# Side-chain substitutions in a minibinder against an ACT domain-containing protein

The target was an ACT domain-containing protein.

Target sequence: MEIVHEVTARLENKPGRLAKICSSLAQEKVDIRAVSVMETDGPSVLRFVTSDLEATKRVLTALGTEYKITEVIAAQLDNRTGALAGALERLAEEHINVDYAYVSTASSQGKAVGILHTTNPKRALQILSESTAAPSAEKGSGRRPLHAR

Starting binder sequence: GKSRAERIREASLDFLDRYGAANPGAGAAELLAEAVRHQEERYADSPDDPADLKVVIQATLEFIARNQ

A model of the two together, with the target as the first chain:
């Protein structure tokens, strides 16, 4: 589990834009670790994490694609959607806002990667790392026997 | 019948099966590029529909997960 850079690129309603971004990254031998398409108030965006941020920036600039870079938490998951839900519940208990999250299997390792965008990524990473390190007493958890493990 | 999303998913997975067999070292960027290009050629009258592209991306991710 680590903090990485996520690129958010505007797709605009232009034919071939998404394919051109992906093929240009492939030509630069840039690997895509996580990817999602999301709708916003404006045009759809491509959110992705790659193996080479600087090469990714060059590709997007050369294509004239508008983009932003943010910090996100990347967590390797054991291919279980419940693992992402558990992380979201843990952060909610600590009052950490998560703006969006997604799961992607684009990694060459074949394991799912969970991406979490939060306003406080360093604190969120600390919370998620600590919750897996120390077992807690069952009766201290509240309404059910679920433990942060 | 099948919904548009189901048809797109099936067409994308069928294409990726053939492409992956012919290109056994293809990474995610290459697979995404080719699946999206195949979709745009197949639906030339609406090649950049965001809902369709989401289905193609999701199918490509499923393909990668199956073949790991």

All structures and effects on binding described here were computed, and are at best plausible estimates rather than measurements.

## 1. Ala28→Ser

Ala28→Ser, in the binder's second helix, was a predicted gain for binding. The alanine had rested against target Ala106, whereas the serine formed hydrogen bonds with target Asp31 and the backbone of Ile32. A small hydroxyl group probably suited this spot because it reached polar partners while adding little bulk. The mutant became the incumbent, the design on which further substitutions were made.

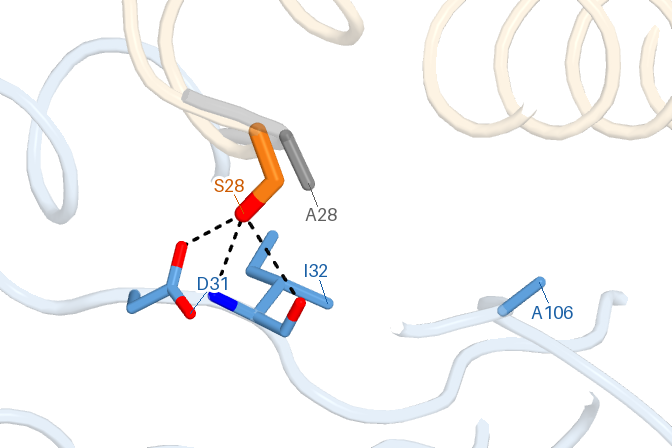
Ala28→Ser, with the old side chain in gray, the new one in orange, and target Asp31, Ile32 and Ala106 in blue. In every panel, a dashed line is a polar contact in that particular model; the discussion ignores those that don't recur across predictions.

## 2. Leu61→Phe/Arg66→Thr

The sequence containing Leu61→Phe/Arg66→Thr was predicted to bind more tightly. In the third helix, Leu61 had touched target Val35 and Ser104, and the larger aromatic ring also reached Ile32 and Thr105. Position 66 made no steady contact before or after. Fuller packing by the ring was the likelier cause, although neither substitution was tested alone. Both were carried forward.

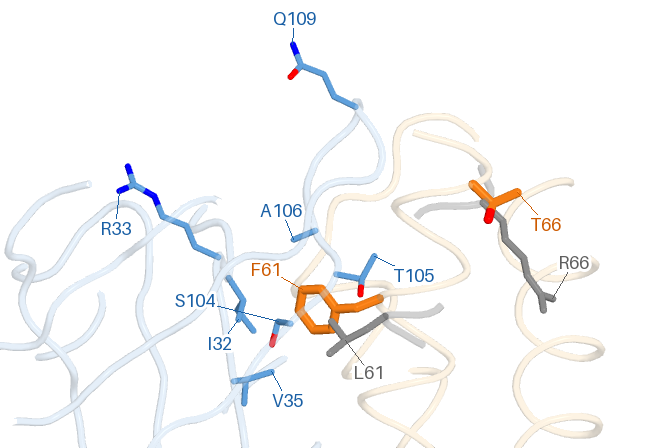
Leu61→Phe/Arg66→Thr, shown with target residues including Ile32, Val35, Ser104 and Thr105.

## 3. Lys54→Asn

The computed affinity of the Lys54→Asn mutant, set against the incumbent, came out even. This third-helix position stayed against target Val37, a strand residue, and the amide added a hydrogen bond to its backbone. Binder Pro50 also met Val37. The new bond may only have repaid the cost of stripping water from its partners. The incumbent stood.

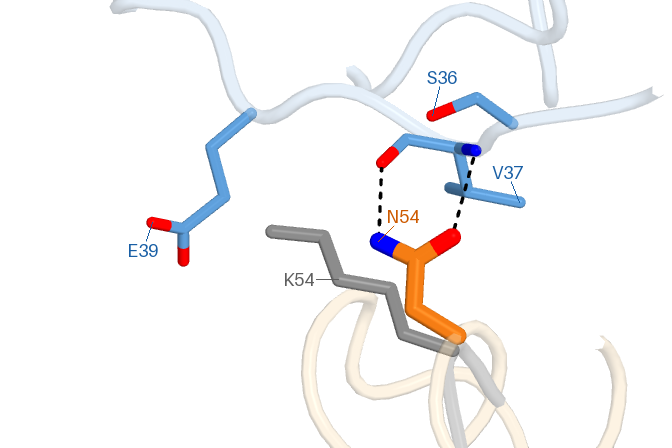
Lys54→Asn beside target Ser36, Val37 and Glu39.

## 4. Glu40→Ala/Leu53→Val

Mutant Glu40→Ala/Leu53→Val showed a predicted loss in affinity and was dropped. Glu40, in the second helix, had hydrogen-bonded to the backbone of target Gly16, while alanine made no lasting contact. In the third helix, Val53 kept the contact with target Leu18 and added Val37. The missing carboxylate was a plausible cause, even though binder Asp48 took up a bond to Gly16, but the shorter valine may have contributed.

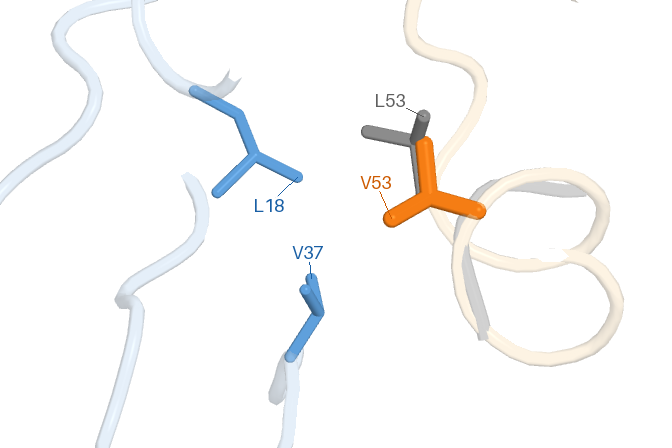
Leu53→Val with target Leu18 and Val37.

## 5. Ala33→Pro/Phe61→Glu

Ala33→Pro/Phe61→Glu was a large predicted loss for binding, and the binder could no longer be placed reliably on the target. Ala33 had lain against target Cys22 and Ser23, and Phe61 against a patch including Ile32 and Val35. Proline could have distorted the second helix, and glutamate would have brought a charge to a partly nonpolar surface. Either might have sufficed, and neither was kept.

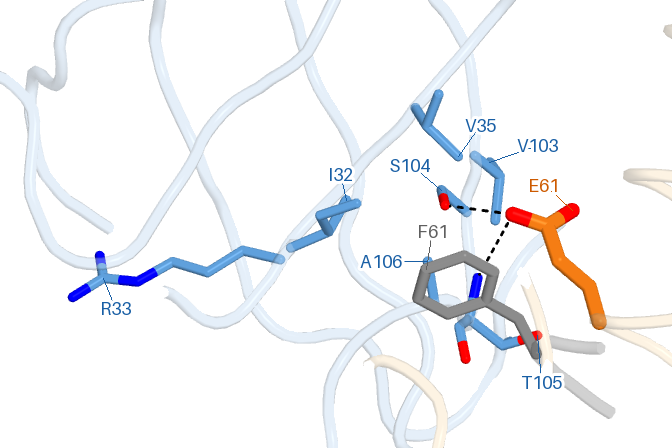
Phe61→Glu with target residues including Ile32, Val35, Ser104 and Thr105.

## 6. Ala22→Glu/Gly25→Asp

The sequence containing Ala22→Glu/Gly25→Asp was modelled as binding about as tightly as the incumbent. Binder position 22, in the first helix, and position 25, in the following loop, did not engage the target in either form. The added charges presumably faced solvent, and they were not carried forward.

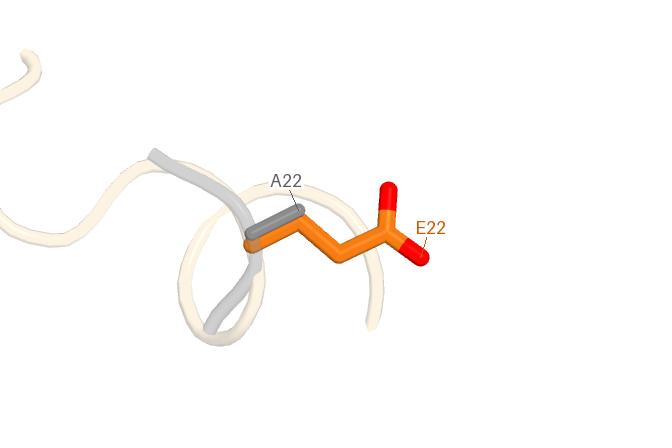
Ala22→Glu, with no target residue near enough to be drawn.

## 7. Asp48→Met/Phe61→His

The predicted affinity of the Asp48→Met/Phe61→His mutant fell behind that of the incumbent. In a binder loop, Met48 gave up the aspartate's contact with target Pro15, which binder Glu40 now touched. His61 met target Thr105 and Ala106 but lost Ile32, Val35 and Ser104. The more polar ring was probably a poor replacement for phenylalanine, though its effect was not isolated. The pair was set aside.

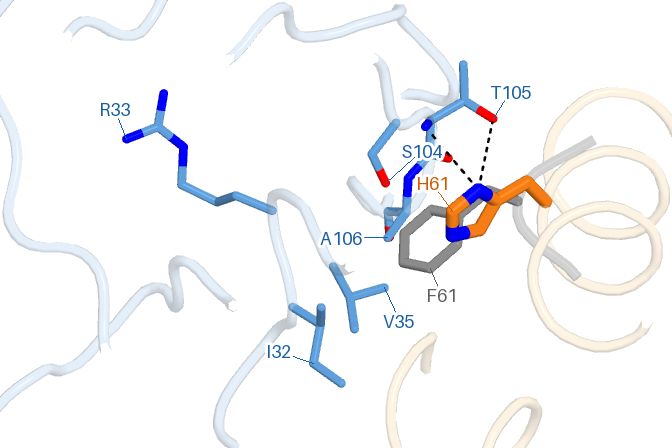
Phe61→His with target residues including Ile32, Val35, Thr105 and Ala106.

## 8. Asp48→Leu/Lys54→Asn

Mutant Asp48→Leu/Lys54→Asn showed a gain in computed affinity and became the incumbent. Asn54 again bonded to the backbone of target Val37, and binder Pro50 and Leu53 closed on that residue. Leu48 held no steady contact, while binder Glu40 took over at target Pro15.

Because Asn54 alone had been neutral in mutant 3, the gain appeared to need Leu48, by itself or in combination. The contacts did not reveal why, since Met48 had been accompanied by the same exchange at Pro15.

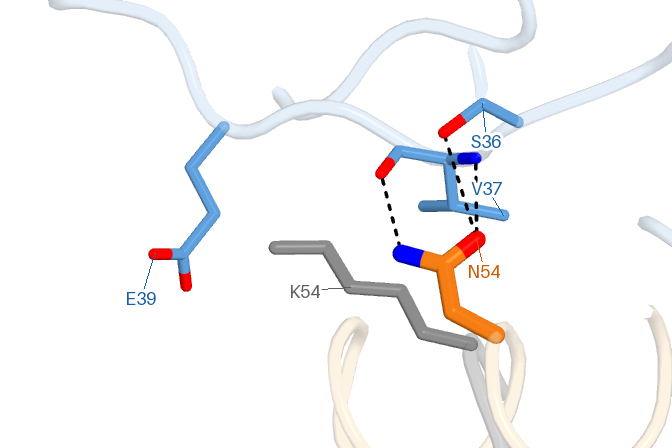
Lys54→Asn with target Ser36, Val37 and Glu39.

## 9. Ala33→Met/Gln58→His

Ala33→Met/Gln58→His was predicted to be binding-neutral. Met33 retained target Cys22 and Ser23 and extended along their helix to Ala19. In the binder's third helix, His58 exchanged the glutamine's hydrogen bond to the backbone of target Val103 for contact with Ser104. A gain and a loss may have cancelled, or both may have mattered little. The incumbent was unchanged.

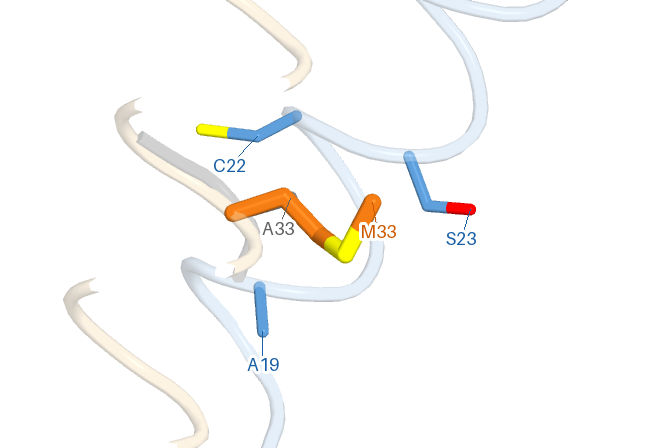
Ala33→Met alongside target Ala19, Cys22 and Ser23.

## 10. Glu40→Lys/Ile57→Val

The sequence containing Glu40→Lys/Ile57→Val was predicted to bind more loosely and was not retained. Lys40 lay against target Pro15 and Gly16 but lacked the backbone hydrogen bond, which an ammonium group cannot accept. Val57, in the third helix, still touched target Val35. As in mutant 4, the decline coincided with losing an acceptor at position 40, although a shortened nonpolar side chain again clouded the attribution.

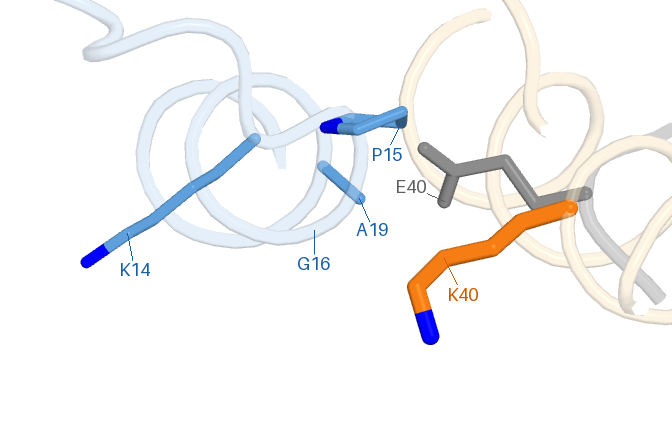
Glu40→Lys near target Lys14, Pro15, Gly16 and Ala19.

## 11. Val36→Ser/Glu40→Asp

The modelled affinity of the Val36→Ser/Glu40→Asp mutant came out level with the incumbent, which stayed in place. Ser36, in the second helix, preserved the contacts with target Leu18 and Ala19, and Asp40 kept both the Pro15 contact and the bond to Gly16. Binder Pro47 and Ile57 also reached target Pro15 and Leu18, respectively. This suggested that the carboxylate at position 40 mattered more than side-chain length.

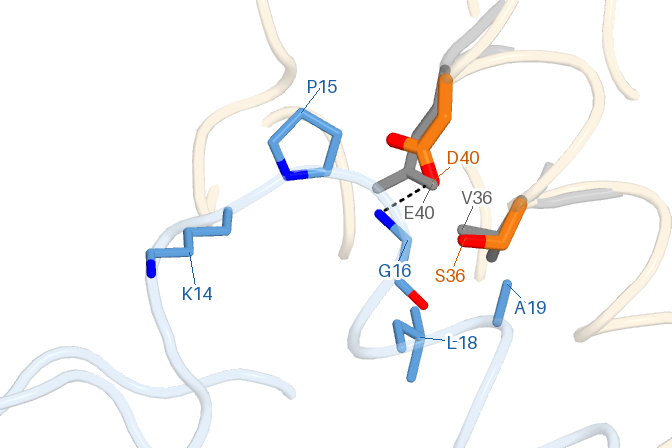
Val36→Ser/Glu40→Asp with target Lys14, Pro15, Gly16, Leu18 and Ala19.

## 12. Ser28→His/Ile57→Lys

Mutant Ser28→His/Ile57→Lys suffered a large loss in predicted affinity and was discarded. No dependable bound arrangement emerged, so only the old contacts offered clues. Histidine may have been too bulky where serine had bonded to the backbone of target Ile32, and lysine may have buried a charge where isoleucine had met target Val35.

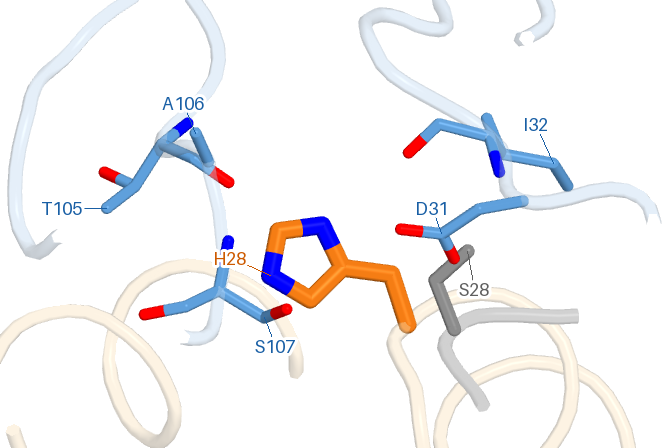
Ser28→His with target Asp31, Ile32, Thr105, Ala106 and Ser107.

## 13. Ala29→Trp/Pro50→His

Ala29→Trp/Pro50→His was a computed loss for binding. Ala29, in the second helix, had nestled among target Leu25, Ala26 and Ile32, and tryptophan added Cys22, Val30 and Phe48. In the third helix, His50 kept target Val37 and Glu39 while forming hydrogen bonds to Glu39 and Ser44. These richer contacts did not explain the loss. The indole may have crowded a close-fitting site, and the pair was dropped.

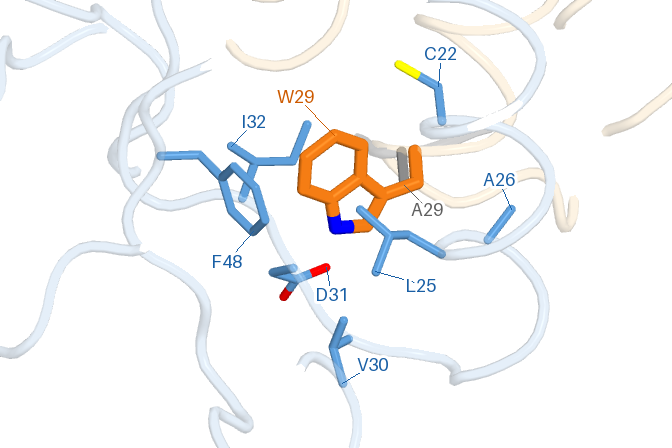
Ala29→Trp among target residues including Cys22, Leu25, Ala26, Ile32 and Phe48.

## 14. Ala29→Met/Ala33→Tyr

The sequence containing Ala29→Met/Ala33→Tyr was predicted to bind far more loosely and was rejected. Both residues kept the alanines' contacts, with Met29 adding target Cys22, Val30 and Asp31, and Tyr33 adding Ala19. Bulky side chains a turn apart may have wedged the second helix out of its best fit. Met33 had been tolerated in mutant 9, so suspicion fell on bulk at position 29, the rigid tyrosine ring, or both.

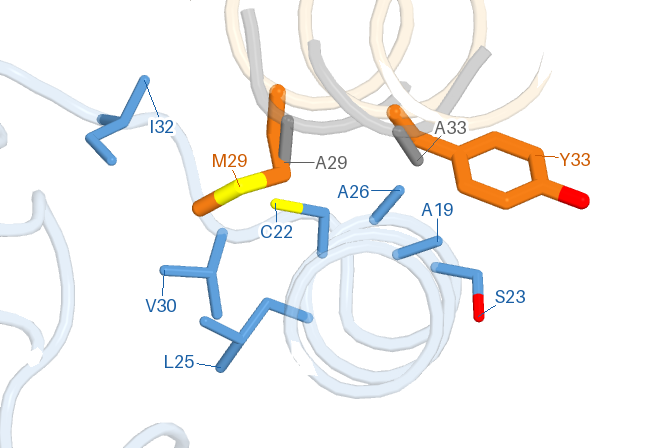
Ala29→Met/Ala33→Tyr with target residues including Ala19, Cys22, Ser23, Leu25 and Ile32.

## 15. Arg37→Val/Pro50→Leu

The expected affinity of the Arg37→Val/Pro50→Leu mutant roughly matched that of the incumbent. In the binder's second helix, Arg37 had leaned on target Ala19, which valine only grazed. Leu50 spread beyond target Val37 and Glu39 to Met38 and Ser44. Binder Ile57 gained target Ser36, while binder Leu53 lost target Val37. Packing seemed merely redistributed, and neither substitution was adopted.

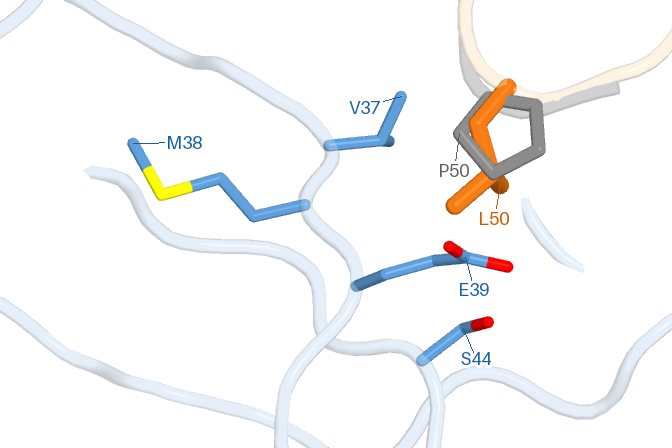
Pro50→Leu with target Val37, Met38, Glu39 and Ser44.

## 16. Pro50→Val

Mutant Pro50→Val showed essentially no change in predicted affinity. Valine touched target Val37 and Glu39 just as proline had, implying that a compact nonpolar side chain served here without the ring. The incumbent was retained.

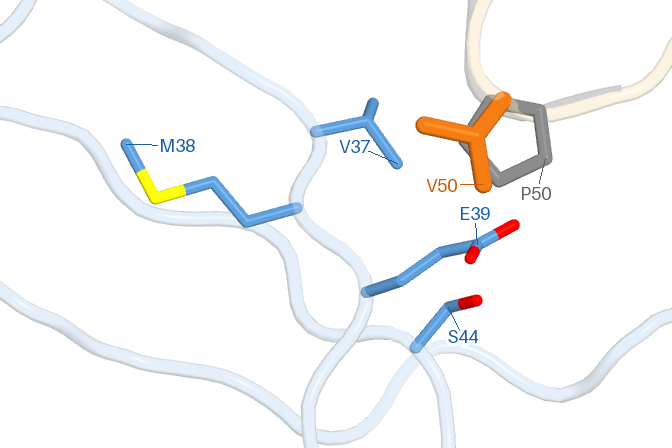
Pro50→Val beside target Val37, Met38, Glu39 and Ser44.

## The best design

Mutant 8 ranked best overall, carrying Ala28→Ser/Asp48→Leu/Lys54→Asn/Leu61→Phe/Arg66→Thr relative to the start. It was predicted to bind far better than the starting binder, with a confidently modelled interface.

Final binder sequence: GKSRAERIREASLDFLDRYGAANPGAGSAELLAEAVRHQEERYADSPLDPADLNVVIQATFEFIATNQ

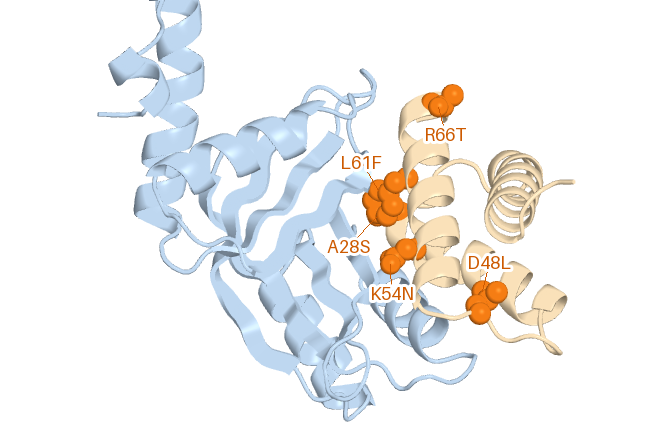
The whole final complex, with the target in pale blue, the binder in pale orange and the side chains that differ from the start as orange spheres.

## What the target wanted from a binder

The predictions favored an interface carried by the binder's second and third helices. On the second, they favored serine at 28 to bond with the backbone of target Ile32, alanine at 29 against target Leu25 and Ala26, and a carboxylate at 40 for the backbone of target Gly16. Binder Leu32, Ala33 and Val36 lined the target helix, with methionine tolerated at 33 and serine at 36.

On the third helix, they favored phenylalanine at 61 over target Ile32 and Val35, supported by nonpolar Leu53 and Ile57. Binder Asn54 and Gln58 supplied hydrogen bonds to the target backbone, although Asn54 figured in a gain only alongside Leu48. Position 50 accepted proline, valine or leucine.

The predictions disfavored bulk at 28 and 29, proline or tyrosine at 33, loss of the carboxylate at 40, lysine at 57 and polar side chains at 61. Each of these cautions rested on paired substitutions, but together they suggested that close fit and matched chemistry counted for more than added contact.